Interface edits in a minibinder against an antitermination protein

The target is an antitermination protein, a type of factor that lets RNA polymerase read through termination signals. Its site is a mostly helical surface with adjoining loops, where nonpolar residues lie among charged ones.

Target sequence: MRDIQMVLERWGAWAANNHEDVTWSSIAAGFKGLIPSKVKSRPQCCDDDAMIICGCMARLKKNNSDLHDLLVDYYVVGMTFMSLAGKHCCSDGYIGKRLQKAEGIIEGMLMALDIRLEMDIVVNNSN

Starting sequence of the 64-residue minibinder: SVLEEFQRRVRERAHTRYGPALQRFYNKAIKIYRKYGGREALLRDLLELYEDYFEFLKRASRRQ

Predicted structure:
């Protein structure tokens, strides 16, 4: 079983620290400000894992750009539920539900690839 | 095949100003693809990502 939130946190930290390289997933096109240092200081995944997840993110963007942008805003930019609720003119609870949906879609994409990420080993061992 | 299509796109773009960056992406993508047993589904995702990267490079060059 995969802890998708830990996976995306590590991916988000990687993306925040490598934003020039993650522009291939259209992440940089979506924000204009500096990425908070607290996101950049989180544990990162390796480059191979990040590239696989960026591929899943690219597919999500084609199918549901709103959910793609939500994952970027939360895990890469580091927006709080309150800030996201304000941006989308909705409740914190609604943001939480949409985030869970987006996370589930990425998890499903990773399951369909039937691969074991390097961070799957680290996450499982730390649990 | 997905691999043949990916290789074709890399060759088509080799002589553009984006060629070196796209080649580096492809080399990294192929290493990952082989690392995970040559799964075609993974290669399809990496080709999609490659196309997004190409679009990014084009947008970045137009800002100059």
């Amino acid at each position: 079983m995969r802890d998708i939130q830990m996976v995306l946190e590590r991916w988000g930290a990687w993306a925040a620290n490598n934003h020039e390289d993650v522009t291939w997933s259209s992440i940089a096109a979506g924000f204009k400000g500096l990425i908070p240092s607290k996101v950049k200081s989180r544990p990162q995944c390796c480059d191979d894992d990040a590239m696989i997840i960026c591929g899943c993110m690219a597919r999500l963007k084609k199918n549901n750009s709103d959910l793609h942008d939500l994952l970027v805003d939360y895990y890469v930019v580091g927006m709080t539920f309150m800030s996201l609720a304000g941006k989308h003119c909705c409740s914190d609870g609604y943001i939480g539900k949409r985030l869970q949906k987006a996370e589930g879609i990425i998890e499903g994409m990773l399951m369909a690839l039937d691969i074991r990420l390097e961070m799957d080993i680290v996450v499982n061992n730390s649990n | 095949s997905v691999l043949e299509e990916f290789q074709r796109r890399v060759r088509e773009r080799a002589h553009t100003r984006y060629g070196p960056a796209l080649q580096r992406f492809y080399n990294k993508a192929i290493k990952i693809y082989r690392k995970y047993g040559g799964r075609e589904a993974l290669l399809r995702d990496l080709l999609e990502l490659y196309e997004d990267y190409f679009e990014f490079l084009k947008r970045a060059s137009r800002r100059q």

At the start, binder helix 2 lies against target D48, M51 and I52, helix 3 runs across target C54, G55, A58 and R59, and the loop between them reaches target L113 and D114. Each candidate is ranked against the baseline, the best design up to that point. All structures and outcomes are computed predictions, with no experimental support.

1. The first edit is F to D at position 25, in helix 2, where the phenylalanine rests against target W24 and M51. The candidate underperforms by a wide margin in silico and is set aside. The model finds no reliable placement for it, probably because a short, charged side chain replaces a ring that covers nonpolar surface.

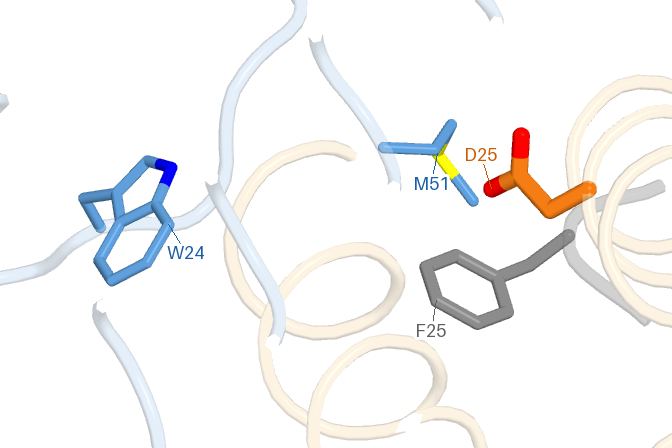
F to D at binder position 25, with the old side chain in gray, the new one in orange, and target W24 and M51 in blue. In every panel, a dashed line is a polar contact in that particular model; the text goes by what most predictions agree on, which may be fewer bonds.

2. Two edits in helix 3 come together: A to W at position 41 and R to Y at position 59. The alanine grazes target L113, and the arginine has no consistent partner. By the model, this candidate is far less likely to bind, and both edits are dropped. No dependable complex emerges. The tryptophan may be too bulky, but the two effects cannot be separated.

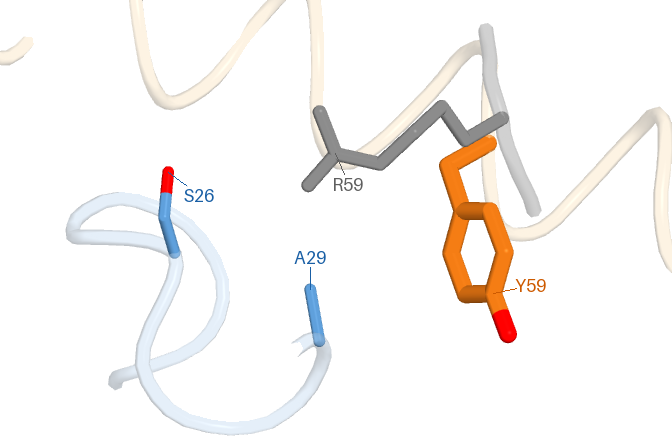
R to Y at binder position 59, overlaid on the baseline pose near target S26 and A29.

3. The edit is D to W at position 52, a helix 3 residue in marginal contact with target S26 and A58. It falls far below the baseline in silico and is discarded. Its placement is uncertain, perhaps because a large indole cannot fit where the aspartate sits.

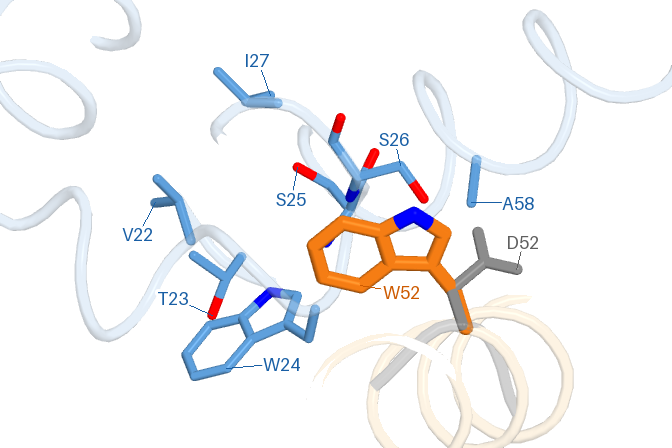
D to W at binder position 52, overlaid on the baseline pose near target W24, S26 and A58.

4. The edit L to A at position 49 shortens a helix 3 side chain that contacts target W24, C54, G55 and A58. The candidate outperforms the start in silico and becomes the baseline. The alanine only brushes target C54, G55 and A58, so added contact does not explain the gain. A small residue may let the two helices sit together more comfortably.

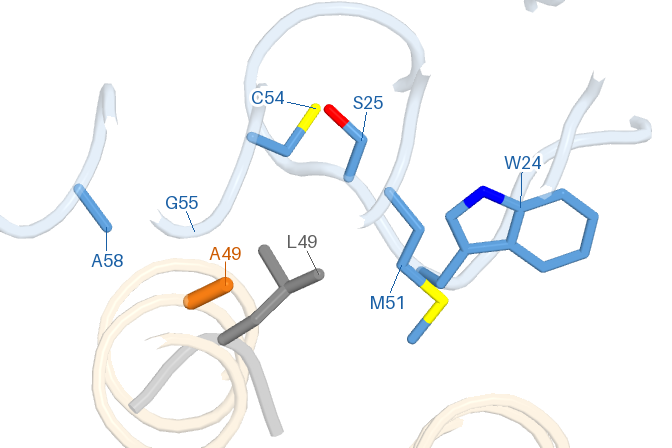
L to A at binder position 49, facing target W24, C54, G55 and A58.

5. In the loop, the edit is R to Y at position 39. The arginine hydrogen-bonds to the backbone of target L113 and D114, lies against D114 and I115, and forms a salt bridge with D114. The model rates the candidate less likely to bind, so arginine stays. The tyrosine touches only target L113, the binder shifts, and binder L42 leaves target I52 and L113. New contacts elsewhere apparently do not make up for the lost loop anchor.

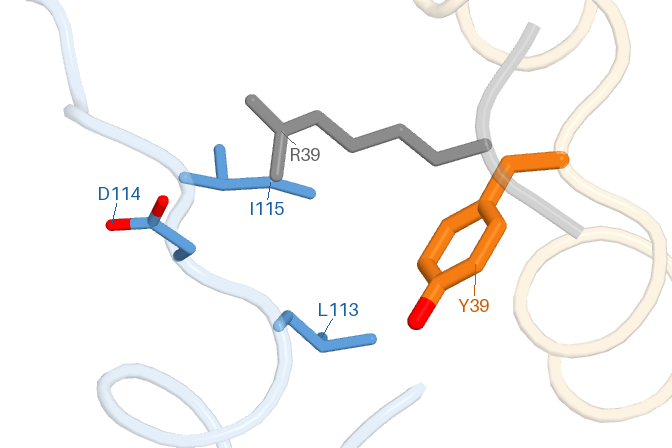
R to Y at binder position 39, beside target L113, D114 and I115.

6. The edit K to L at position 35 replaces a helix 2 lysine that forms salt bridges with target D48 and E118. This candidate underperforms badly in silico and is not kept. The leucine scarcely reaches target D48, the pose moves, and binder R39 and L42 lose interactions too. A positive charge between the two acids seems to help position the binder.

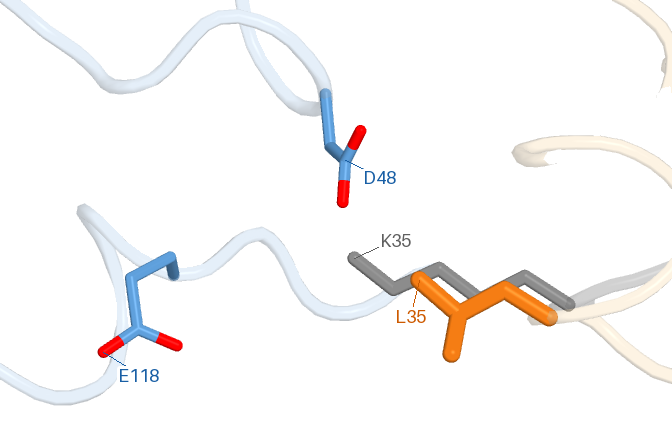
K to L at binder position 35, with target D48 and E118.

7. The edit is R to W at position 39, again replacing the arginine that grips the backbone of target L113 and D114. It underperforms in silico, and the baseline stands. Like tyrosine, tryptophan contacts only target L113, and binder L42 loses its packing in a shifted pose. Both results suggest that a rigid ring cannot stand in for a flexible, positively charged hydrogen-bond donor here.

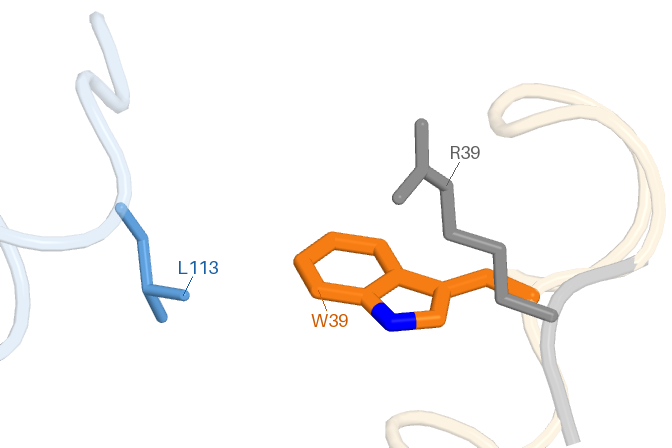
R to W at binder position 39 near target L113, with the baseline binder overlaid on the new pose.

8. This candidate combines Y to D at position 36, in helix 2, with D to S at position 52. The tyrosine covers target I52 and I115 and hydrogen-bonds to the R116 backbone. In the current baseline, the aspartate hydrogen-bonds to target S26 and pairs with K61. Binding is much less likely, by the model, and neither edit is retained. No trustworthy pose results. Either loss could be responsible, since both edits remove specific interactions.

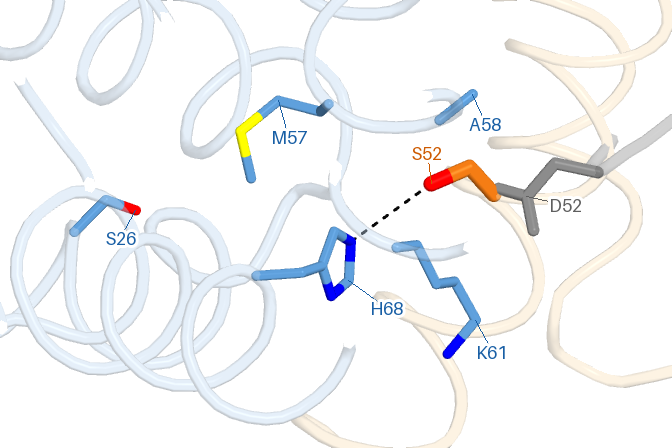
D to S at binder position 52, near target S26, A58 and K61.

9. The edit is D to L at position 45, in helix 3, where the aspartate lies over target G55 and forms a salt bridge with R59. The candidate outperforms the baseline in silico and is carried forward. The leucine contacts target I52, G55, C56 and R59, while binder E48 switches its salt bridge from target K62 to R59. Binder R39 loses its salt bridge to target D114. The likely benefit is that leucine fills a largely nonpolar patch while target R59 still has an acidic partner.

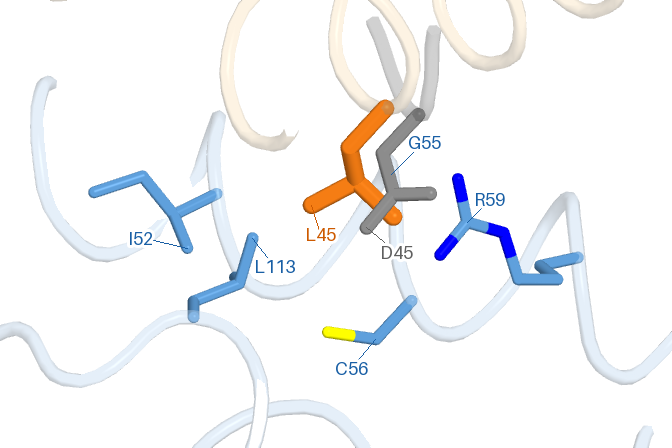
D to L at binder position 45, among target I52, G55, C56 and R59.

10. Farther along helix 3, the edit F to Q at position 56 removes a ring that leans on target S26 and A29. The candidate is about level with the baseline in silico and is not adopted. Glutamine keeps only the contact with target S26, which suggests that the ring contributes little.

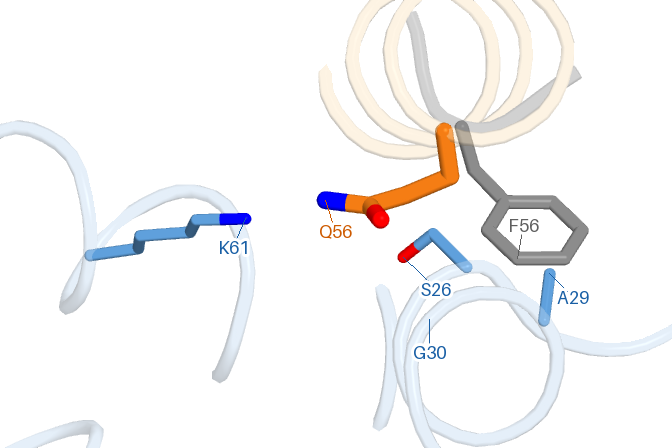
F to Q at binder position 56, near target S26 and A29.

11. The edits are I to Y at position 32 and Y to I at position 53. The helix 2 isoleucine sits on target D48, M51 and I52. The helix 3 tyrosine lies along target T23, W24 and S25, with hydrogen bonds to their stretch of backbone. The pair underperforms in silico and is dropped. Binder Y32 keeps the same partners, I53 retains only target T23, and binder Y36 loses its packing and hydrogen bond. The larger residue at 32 may displace Y36, although the losses at 53 could also matter.

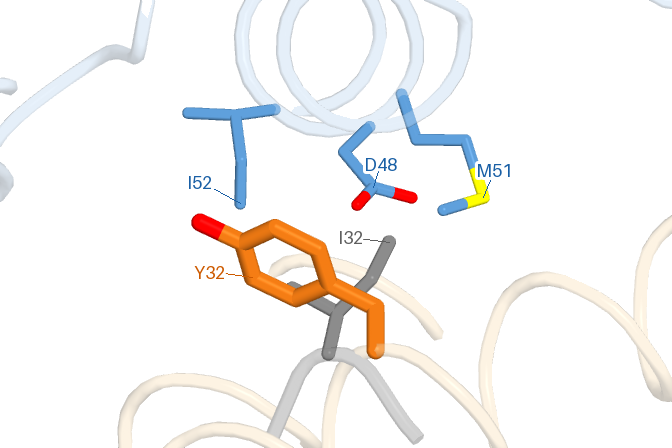
I to Y at binder position 32, against target D48, M51 and I52.

12. This candidate pairs R to K at position 39 with F to R at position 56. The arginine bonds to the backbone of target L113 and D114 and touches I115, while the phenylalanine meets target S26 and A29. By the model, the candidate is more likely to bind, and both edits enter the baseline. Lysine preserves the loop interactions, binder R56 has no stable partner, and binder A49 settles against target C54. The contacts do not clearly explain the gain, and neither edit can be credited alone.

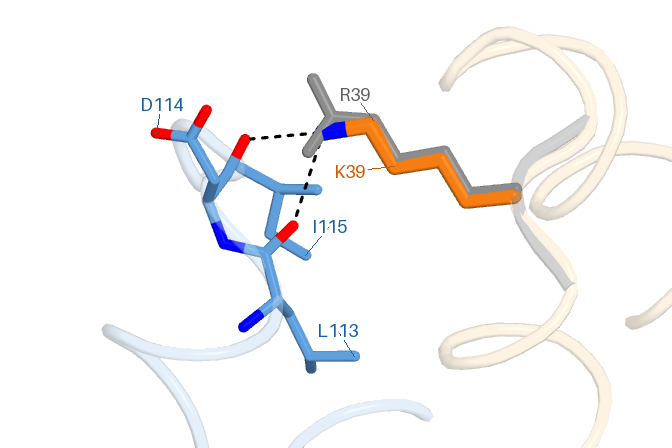
R to K at binder position 39, beside target L113, D114 and I115.

13. The edit F to Y at position 25 adds a hydroxyl to a ring that now contacts only target M51. The predicted outcome is essentially unchanged, and phenylalanine stays. Tyrosine makes the same contact. Set beside the aspartate result, this suggests that the ring is the useful feature.

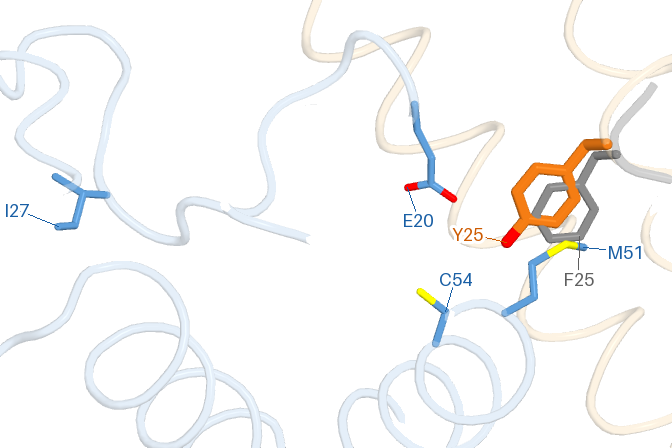
F to Y at binder position 25, with target E20, I27, M51 and C54.

14. Here F to Y at position 25, over target M51, is joined by R to H at position 63, where the arginine near the end of helix 3 has no regular partner. The candidate roughly ties the baseline in silico and is not kept. Tyrosine again rests on target M51, and histidine remains unengaged. Binder K28 loses its salt bridge to target D47, so that pairing may be dispensable or offset by new packing elsewhere.

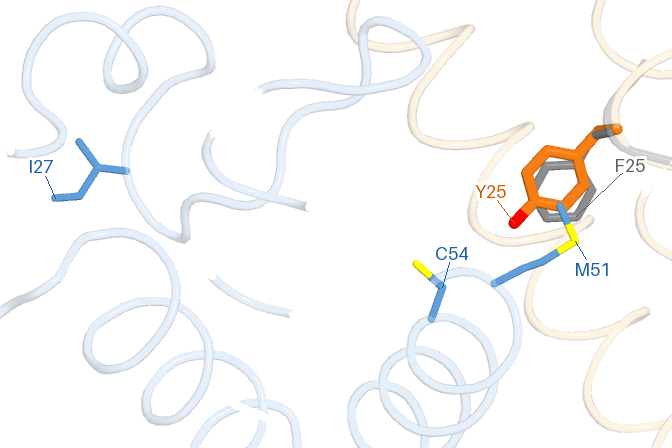
F to Y at binder position 25, with target I27, M51 and C54.

15. The edit is Y to R at position 53, where the tyrosine no longer has a persistent target contact. The model finds binding about as likely as before, and the baseline is unchanged. Arginine forms a salt bridge with target E20 and touches V22. These peripheral contacts may be too exposed to water to add much.

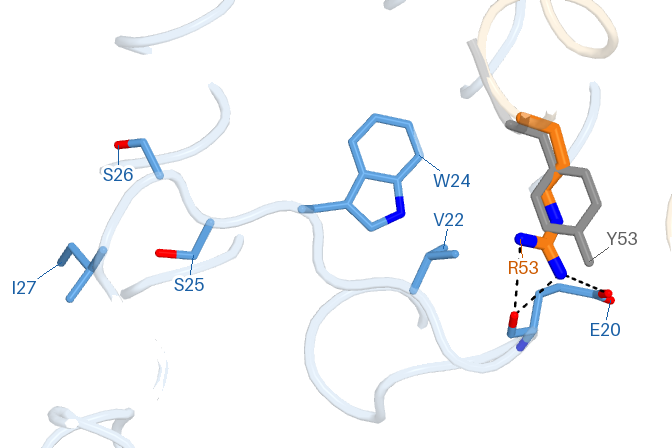
Y to R at binder position 53, near target E20, V22 and W24.

16. The edits are K to F at position 28, in helix 2, and E to W at position 48, in helix 3. The lysine pairs with target D47 and touches M51, and the glutamate pairs with target R59. In silico the candidate underperforms, so both charged residues stay. Phenylalanine contacts target D47, D48 and M51, and tryptophan contacts target A58, R59 and K62. The added packing probably fails to repay the lost salt bridges and the lost hydrogen bond from binder Y36, though each edit's share is unknown.

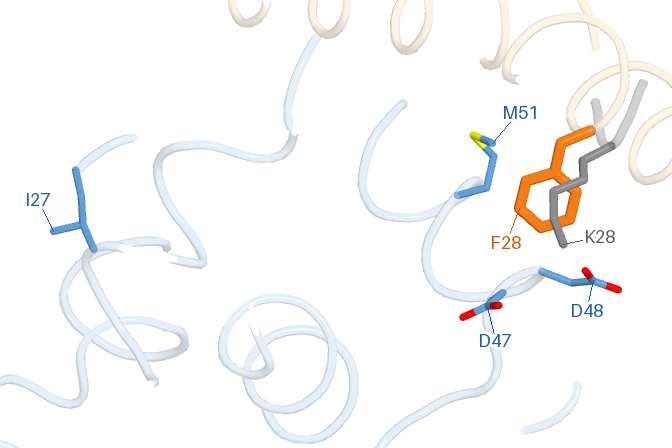
K to F at binder position 28, beside target D47, D48 and M51.

17. Helix 2 receives A to M at position 29 and Y to W at position 36. The alanine just reaches target M51, while the tyrosine lies on target I115 and R116 and bonds to the R116 backbone. The model makes this candidate less likely to bind, and it is set aside. Methionine contacts target M51, and tryptophan keeps the packing without the hydrogen bond. The binder shifts, and its K35 loses the salt bridge to target D48. Extra bulk at either position may push the helix out of place.

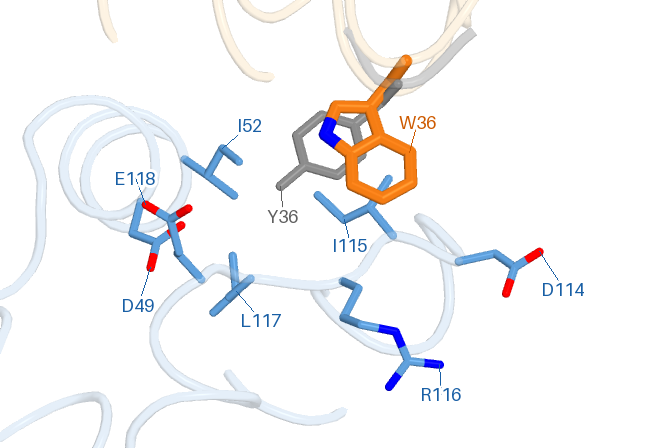
Y to W at binder position 36, near target I52, I115 and R116.

18. The edit Y to Q at position 18 changes an early helix 2 residue with no lasting target contact. Performance in silico is comparable to the baseline, which is retained. Glutamine is equally unengaged, consistent with a position outside the interface.

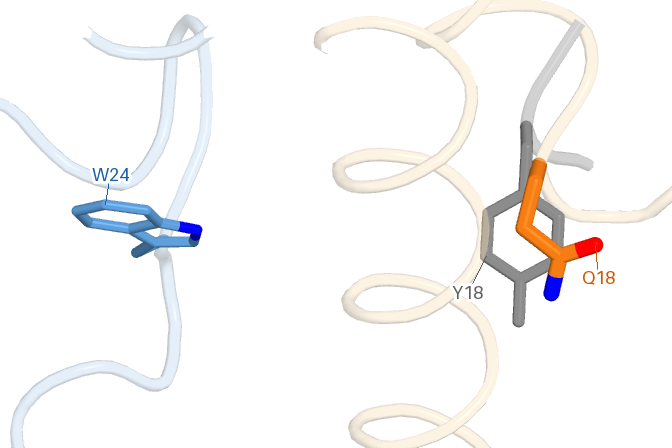
Y to Q at binder position 18, shown with target W24.

19. The edit is R to Y at position 44, in helix 3, where the arginine skims target R59. The model shows no clear difference, and arginine stays. Although the pose shifts, tyrosine makes the same faint contact, so this side chain appears to matter little.

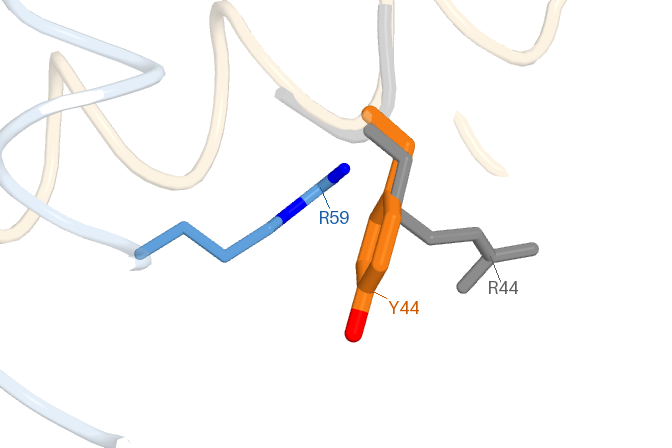
R to Y at binder position 44, near target R59.

The best design overall is candidate 12, which far outperforms the start in silico and has a confidently predicted interface. It carries R to K at position 39, D to L at position 45, L to A at position 49 and F to R at position 56.

Final sequence: SVLEEFQRRVRERAHTRYGPALQRFYNKAIKIYRKYGGKEALLRLLLEAYEDYFERLKRASRRQ

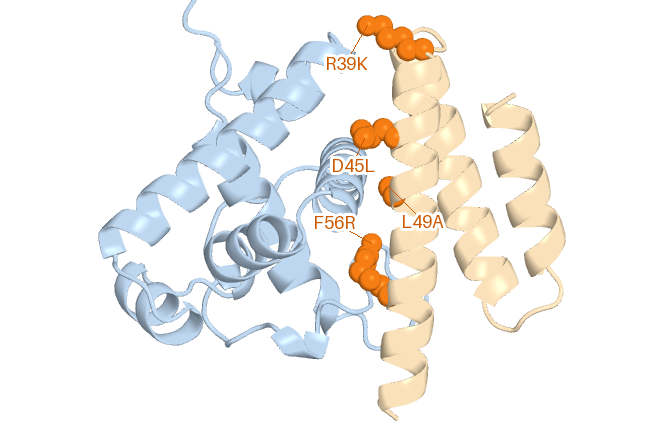
The final complex, with the target in pale blue, the binder in pale orange, and side chains that differ from the start as orange spheres.

Against this target, the predictions favor a closely fitted nonpolar center bordered by complementary charges. Binder F25, I32, L42 and L46 cover the patch around target M51 and I52, with either phenylalanine or tyrosine serving at 25. Facing the helix surface around target G55, leucine is preferred to aspartate at 45, and alanine to leucine at 49.

At the border, the predictions favor lysine at 35 for target D48 and E118, and a flexible, positive donor at 39, lysine or arginine, for the backbone of target L113 and D114. The best design also keeps tyrosine at 36, bonded to the target R116 backbone, and pairs binder K28, E48 and D52 with target D47, R59 and K61, respectively. Support for these last interactions comes mainly from combined edits and is less certain. Binder positions 18, 44, 53, 56 and 63 each tolerate at least one substitution.

The predictions disfavor an acid at 25, loss of the charge at 35, aromatic rings at 39 and tryptophan at 52. Enlarging side chains within the interface calls for caution, because more contact does not by itself improve predicted binding.